The target is a small DUF4170 domain-containing protein from bacteria of the family Acetobacteraceae. The site in question spans a helix, a neighboring strand and nearby loops, mixing hydrophobic side chains with charged ones. The binder is a nanobody, numbered sequentially rather than by an antibody scheme. All structures and binding effects here are predictions, not experimental findings.

Target sequence: MPDNSYPQLHFIWGGVFTDASFSTLEPGTEESYGPYHDAKTADRVWNEKARRNIDIANHRLFVISVPRPGGAKAG

Starting nanobody: QVQLQESGGGLVQAGGSLRLSCAASGSSISNWEVGWYRQAPGKQREFVAISLLDATSYAGSVKGRFTISRDNAKNTVYLQMNSLEPEDTAVYYCNVQDPSNDYWGQGTQVTVSA

Predicted starting complex, target first:
């Protein structure tokens, strides 16, 4: 429950999954983007990438946000 | 936290129509990816329709017969199903994805009789 003062890194990760359980990626389809230092930027890139791939069945991307190493105690 | 509740399923004769609804609560879904998936007995869950921003996509087997839409003021997603066929029989699930989370409804049964 920390305030928004913690530094975060945001990544986009995913690809084409073998079925609609979204548990296993098709080999060779994994993709990632980032890091992004701003959550709004990561969300905007996610929207753009997800929208561009909407015609690819079982394509999914997720934003993964983690505390930045070396920065979590800076606040 | 988003909770999803589907409704509108039922029994219909081939050639008929149904409209499924998925009411979301907890957060606005306006900027999120929304979709419909279905699972027939003994089969894997399969993609039916998806919408994100100004883009939509449909499975080939339903294109031209099904239409996904949403009413952001009601925080609700719809699936209009026309020209129903027995092969459309399945439990239909609403899916909503924010960038970090994936939310699923409990499903609503659609049964299409010959």
């Amino acid at each position: 429950m920390p305030d928004n003062s913690y530094p975060q890194l945001h990544f986009i990760w995913g690809g084409v999954f073998t079925d609609a359980s979204f548990s296993t990626l098709e080999p060779g389809t994994e993709e990632s983007y980032g890091p992004y230092h701003d959550a709004k930027t990561a969300d905007r890139v996610w929207n753009e990438k997800a929208r561009r791939n909407i015609d690819i069945a079982n394509h999914r991307l997720f934003v993964i946000s983690v505390p930045r190493p070396g920065g979590a105690k800076a606040g | 936290q988003v909770q999803l509740q589907e409704s509108g399923g039922g029994l219909v004769q081939a050639g008929g129509s149904l409209r499924l609804s998925c009411a979301a609560s907890g957060s606005s879904i306006s900027n999120w990816e929304v979709g419909w998936y279905r699972q027939a007995p003994g089969k894997q869950r399969e993609f039916v329709a998806i919408s994100l921003l100004d883009a939509t996509s449909y499975a080939g087997s339903v294109k031209g017969r099904f239409t996904i839409s949403r009413d952001n003021a009601k925080n609700t997603v719809y699936l209009q199903m026309n020209s129903l066929e027995p092969e459309d029989t399945a439990v239909y699930y609403c899916n909503v994805q924010d960038p970090s989370n994936d939310y699923w409804g409990q499903g609503t049964q659609v049964t299409v009789s010959a």

At the start, the nanobody's CDR2 lies along the target's Ala50, Arg51 and Ile54, its CDR3 reaches Trp46, Arg60 and Val63, and its framework covers Ala20 and Phe22. Each variant is made from, and compared with, the best design so far, called the parent. Changes are always to the nanobody.

The first variant changes Pro99 to Leu in CDR3. The proline rests against the target's Asp43, Trp46 and Val63 and makes a backbone hydrogen bond with Val63. Predicted binding weakens, and the parent stays. The variant has no reliable pose to inspect, but proline's ring may both fit this spot and hold the loop in shape.

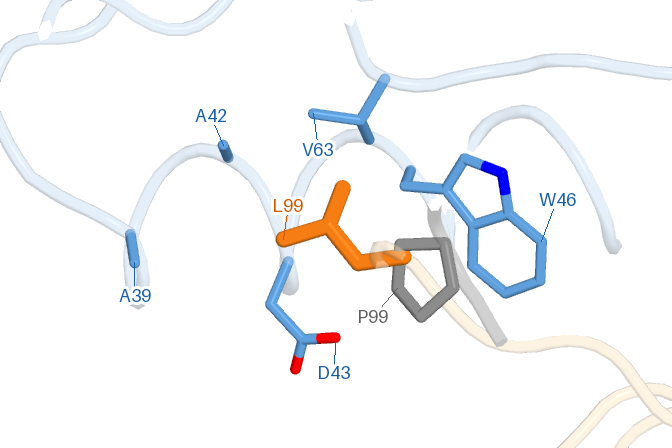
Pro99 to Leu near the target's Asp43, Trp46 and Val63, with the old side chain gray, the new one orange and target residues blue. In every panel, a dashed line is a polar contact in that particular model; the description keeps to bonds found in a majority of the models.

The next pairs Pro99 to Leu with Ile50 to Trp in CDR2, where the isoleucine touches the target's Ile54. Together they make the modelled binder far less sticky, again with no dependable pose. The loss exceeds that from Leu99 alone, suggesting that tryptophan is too bulky at position 50.

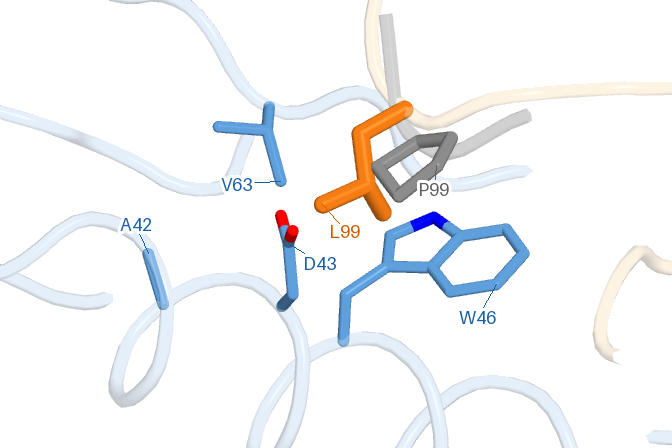
Pro99 to Leu, with the variant laid onto the earlier design's pose, near the target's Asp43, Trp46 and Val63.

Pro99 to Val comes with Asp54 to Glu, which lengthens a CDR2 side chain that forms a salt bridge with the target's Arg51. Predicted binding worsens. The pose is uncertain, and either change could be responsible.

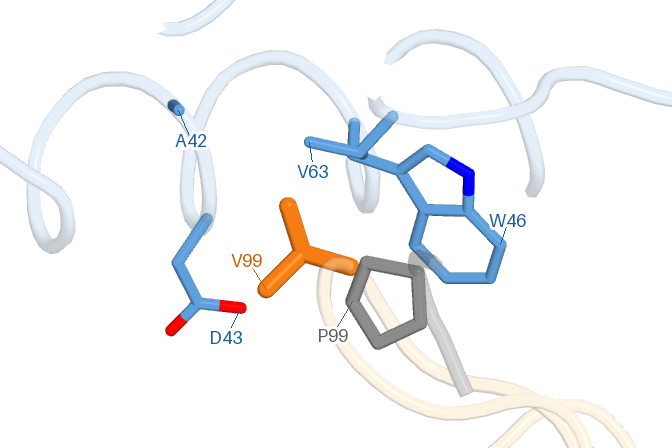
Pro99 to Val beside the target's Asp43, Trp46 and Val63.

Pro99 to Ile joins two CDR2 changes, Thr56 to Ser and Ser57 to Asn. Thr56 only grazes the target's Ile54 and Asp55, while Ser57 hydrogen-bonds to both. This variant is dropped, as it is expected to bind worse. It too lacks a trustworthy pose, and the common thread so far is the missing proline.

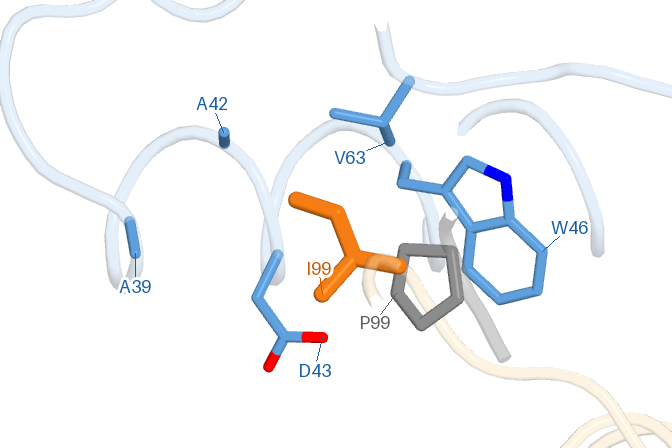
Pro99 to Ile beside the target's Asp43, Trp46 and Val63.

Gln97 to Leu replaces a CDR3 residue that lies against the target's Trp46 and Arg60 and hydrogen-bonds to Arg60 and the Leu61 backbone. Predicted binding goes up, and this becomes the parent. Leucine gives up both hydrogen bonds but keeps the packing and adds the target's Phe62, while the nanobody's Glu33 settles against Trp46. Between aromatic rings, burying a hydrophobic side chain is probably worth more than those polar bonds.

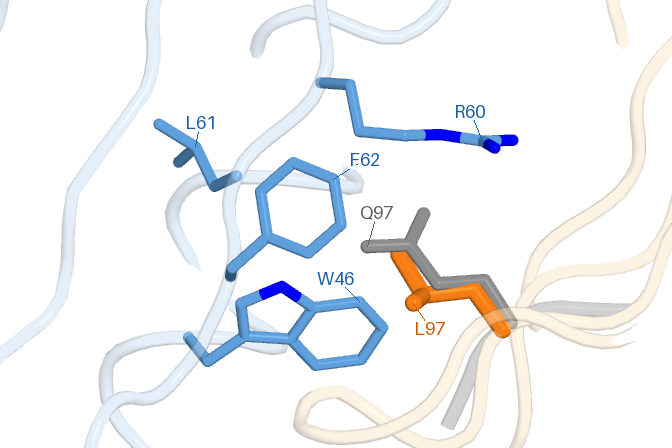
Gln97 to Leu among the target's Trp46, Arg60, Leu61 and Phe62.

Next come Ser57 to Glu, Asn95 to Ala and Asp102 to Glu. Ser57 bonds to the target's Ile54 and Asp55, while in CDR3 Asn95 hydrogen-bonds to the target's Arg60 and Asp102 forms a salt bridge with it. Computed binding weakens relative to the parent. Glu102 keeps the bridge, but Ala95 loses contact, and Glu57 sits against the like-charged Asp55 without serine's hydrogen bonds. The nanobody's Glu33 also loses a bridge to Arg60. Any of these could contribute.

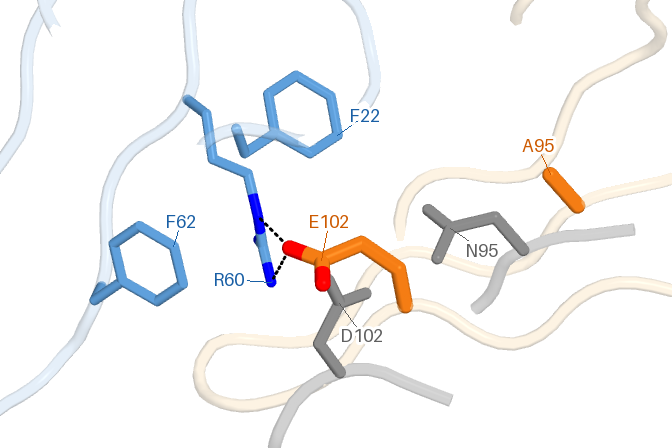
Asp102 to Glu and Asn95 to Ala near the target's Phe22, Arg60 and Phe62.

Leu52 to Ile reshapes a CDR2 side chain nestled against the target's Trp46, Ala50 and Arg51, and Asp98 to Ser alters a CDR3 residue with no lasting contact. The pair makes the binder stickier in the model, and both carry forward. Ile52 keeps the same neighbors, Ser98 brushes Trp46, and the nanobody's Asn31 gains a backbone hydrogen bond to the target's Asn47. Other contacts are lost, so the gain has no clear explanation or single source.

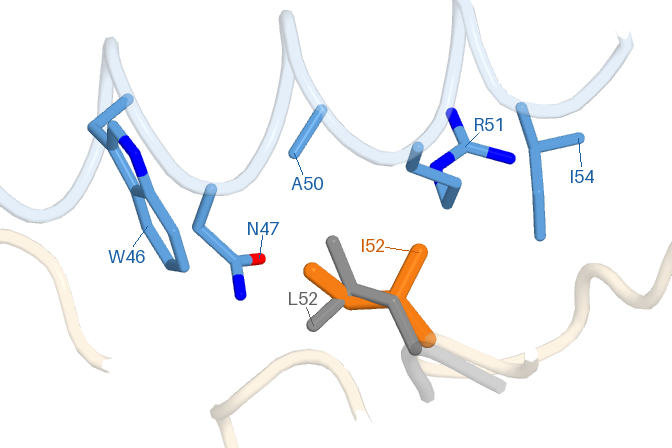
Leu52 to Ile beside the target's Trp46, Ala50 and Arg51.

Ile50 to Val trims one carbon from the side chain touching the target's Ile54. Predicted binding holds, and the parent stays. Valine makes the same contact, so the extra carbon seems dispensable.

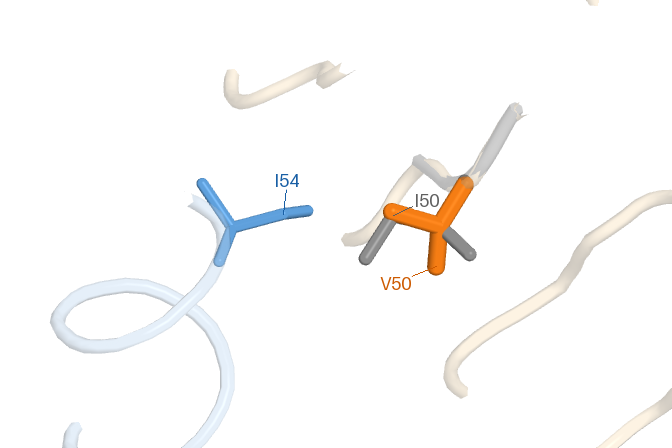
Ile50 to Val next to the target's Ile54.

Ser100 to Tyr enlarges a CDR3 residue that only skims the target's Phe62 and Val63. This one is a keeper, predicted to bind better, and becomes the parent. Tyrosine lies against the target's Asp43 and Val63 and hydrogen-bonds to Asp43, though the nanobody's Pro99 loses its own contact there. A ring with a polar tip likely suits this half-greasy, half-charged patch.

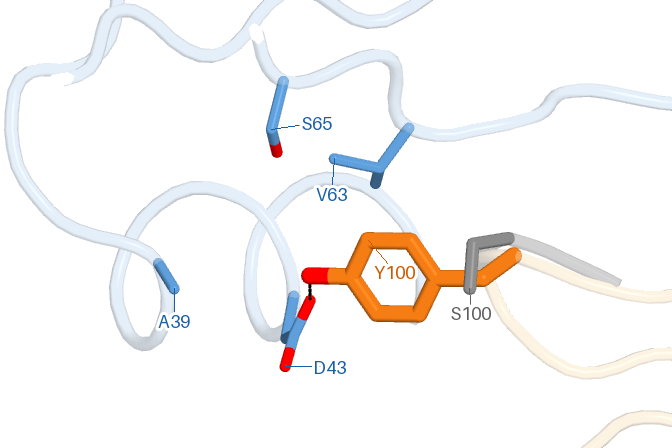
Ser100 to Tyr near the target's Ala39, Asp43, Val63 and Ser65.

The next variant combines Ile50 to Pro, Leu53 to Phe and Asp102 to Asn. The old residues touch, respectively, the target's Ile54, its Asn47 and Arg51, and its Arg60. Modelled binding is sharply down. Pro50 still meets Ile54, but Phe53 loses Arg51, neutral Asn102 cannot form the salt bridge, and framework contacts with the target's Ala20 and Phe22 slip. The lost charge and a proline that may distort the backbone are both plausible causes.

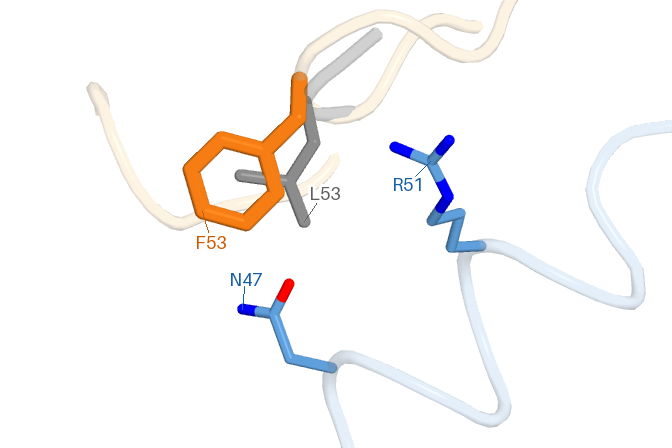
Leu53 to Phe beside the target's Asn47 and Arg51.

Asn101 to Asp adds a negative charge at a CDR3 position with no steady hold on the target. Predicted binding is essentially unchanged, and the change is not kept. Aspartate finds no partner either.

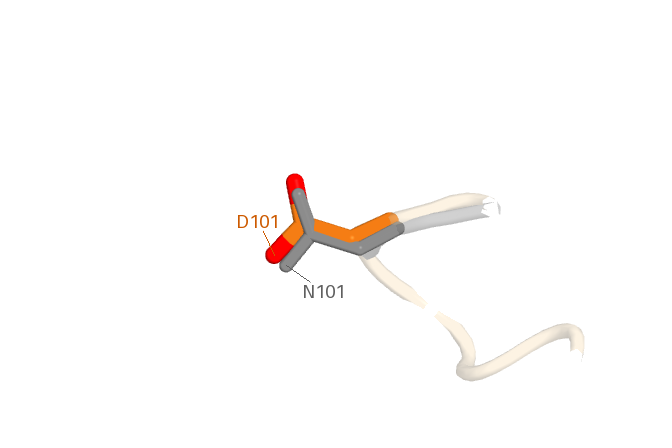
Asn101 to Asp, with no target residue close enough to draw.

Glu33 to Arg reverses a charge in CDR1, where the glutamate now only grazes the target's Trp46 and Ala50. The modelled binder becomes less sticky, so the parent stands. Arginine hydrogen-bonds to the backbone of the target's Ala57, and the nanobody's Tyr37, Phe47 and Ile50 also reach that residue. But the new positive charge lies close to the target's Arg60, and repulsion may outweigh the gains.

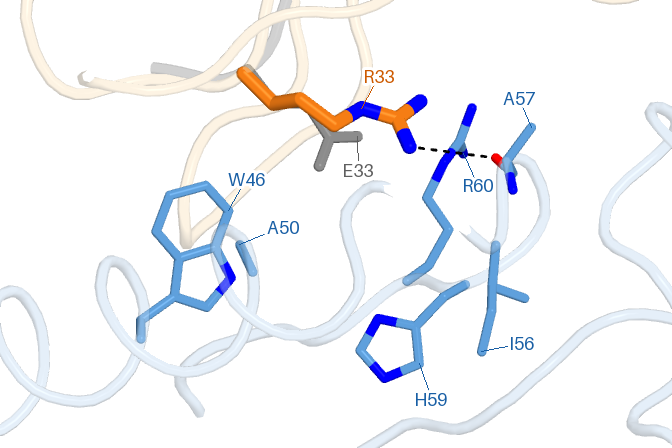
Glu33 to Arg near the target's Trp46, Ala57 and Arg60.

Asp54 to Tyr, Ser98 to Ile and Pro99 to Leu are tried together. Asp54 bridges to the target's Arg51, Ser98 brushes its Trp46, and Pro99 sits against its Trp46 and Val63. Predicted binding worsens greatly. The bridge is gone, and Ile98 makes no steady contact. Leu99 keeps the backbone bond to Val63 but leaves Trp46, as does the nanobody's Leu97, and Tyr100 loses its bond to the target's Asp43. The damage probably comes from both loops.

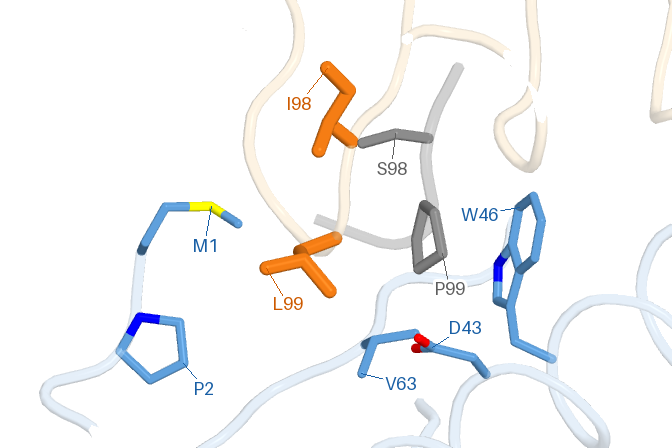
Pro99 to Leu and Ser98 to Ile near the target's Asp43, Trp46 and Val63.

Thr56 to Tyr enlarges a residue in glancing contact with the target's Ile54 and Asp55, while Asp102 to Ile removes the acid paired with its Arg60. The variant is dropped, being expected to bind far worse. Tyr56 adds no firm contact. Ile102 reaches the target's Phe22 and Phe62, but the salt bridge disappears, along with the hydrogen bond from the nanobody's Asn95 to Arg60. Hydrophobic contact seems a poor trade for charge here, though Tyr56 may share the blame.

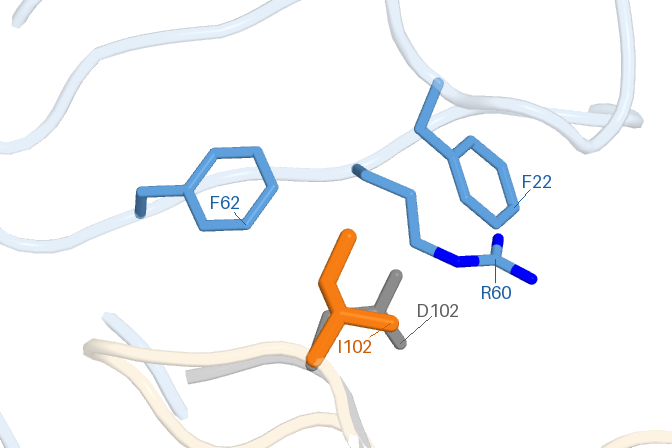
Asp102 to Ile among the target's Phe22, Arg60 and Phe62.

Trp32 to Tyr shrinks a CDR1 ring that has no regular contact with the target. Computed binding is flat, and the parent stays. The tyrosine is no more engaged than the tryptophan was.

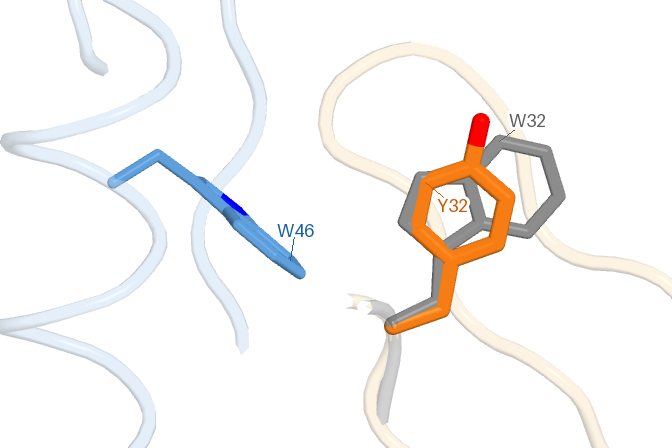
Trp32 to Tyr near the target's Trp46.

Ser57 to Trp and Ser98 to Trp put large rings in place of small side chains. Ser57 touches the target's Ile54 and hydrogen-bonds to its Asp55, and Ser98 skims its Trp46. Predicted binding weakens markedly. Trp57 touches both neighbors without the hydrogen bond, and Trp98 adds little. The nanobody's Ala55 and Tyr100 lose packing, which suggests that the bulk pushes nearby residues out of place.

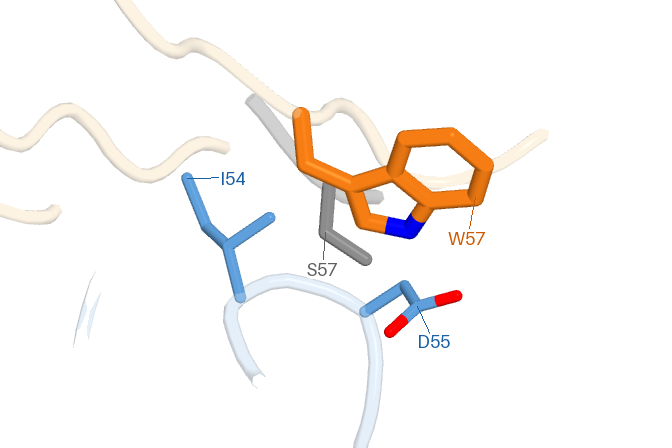
Ser57 to Trp beside the target's Ile54 and Asp55.

Trp32 to Tyr, Glu33 to Arg and Asn101 to Asp now return in combination. Of the old residues, only Glu33 touches the target, lightly, at Trp46 and Ala50. Together they make the binder stickier in the model and give a new parent, although singly two were neutral and one was harmful. Arg33 again bonds to the target's Ala57 backbone, with the nanobody's Phe47 and Ile50 closing in, but no longer appears to crowd the target's Arg60. Asp101 makes a backbone hydrogen bond to Arg60, and Tyr32 grazes Trp46. The added acid may offset the arginine's charge, but no variant tests that pair alone.

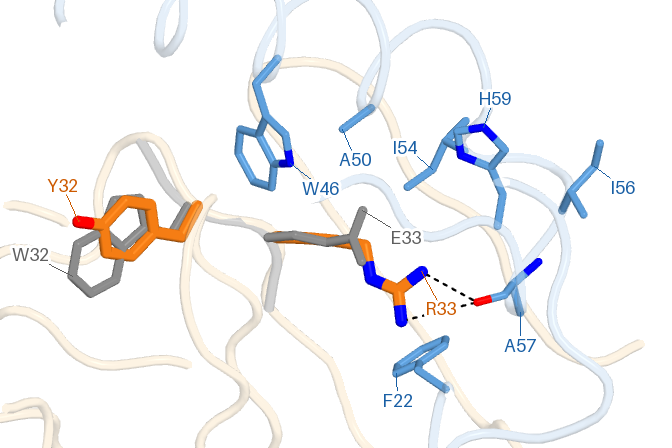
Glu33 to Arg and Trp32 to Tyr near the target's Trp46, Ala50 and Ala57.

Ser51 to Pro alters a CDR2 residue with only a faint contact to the target's Ile54. Predicted binding worsens greatly, and no reliable pose emerges. Proline restricts the backbone and removes its hydrogen-bond donor, so it may disturb the shape of CDR2.

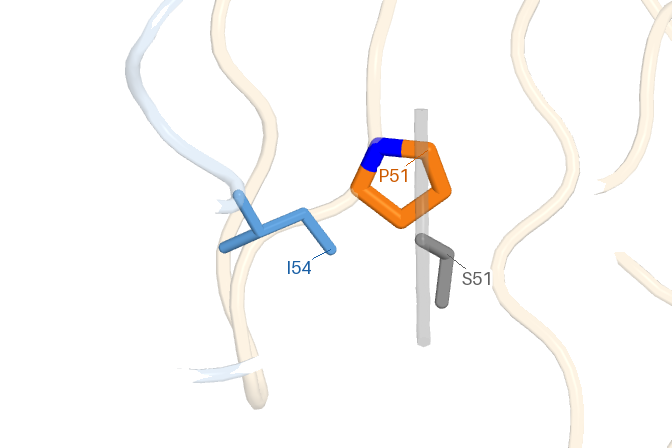
Ser51 to Pro near the target's Ile54.

The best design overall therefore carries Trp32 to Tyr, Glu33 to Arg, Leu52 to Ile, Gln97 to Leu, Asp98 to Ser, Ser100 to Tyr and Asn101 to Asp. It is predicted to bind far better than the start, with a confidently modelled interface.

Final nanobody: QVQLQESGGGLVQAGGSLRLSCAASGSSISNYRVGWYRQAPGKQREFVAISILDATSYAGSVKGRFTISRDNAKNTVYLQMNSLEPEDTAVYYCNVLSPYDDYWGQGTQVTVSA

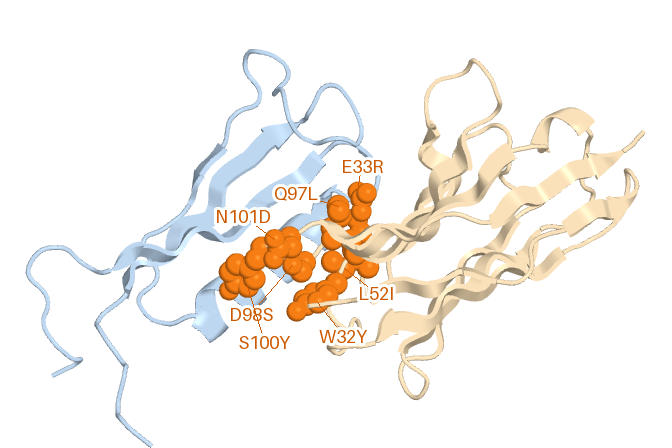
The final complex, with the target pale blue, the nanobody pale orange and side chains that differ from the start as orange spheres.

For this target, the predictions favor a CDR3 with leucine at 97 against the target's Arg60 and nearby aromatic rings, proline at 99 against its Trp46 and Val63, and tyrosine at 100 reaching its Asp43. In CDR2 they favor modest hydrophobic side chains at 50 and 52, covering the target's helix and Ile54. Aspartates at 54 and 102 meet the target's Arg51 and Arg60 and look worth keeping, though neither was changed alone. Arginine at 33 can reach the target's Ala57 backbone, but is favored only alongside Tyr32 and Asp101.

The predictions argue against replacing Pro99, putting proline at 51, and bringing an unbalanced positive charge near the target's Arg60. Less certainly, since these came with other changes, they also disfavor tryptophan at 50, 57 or 98.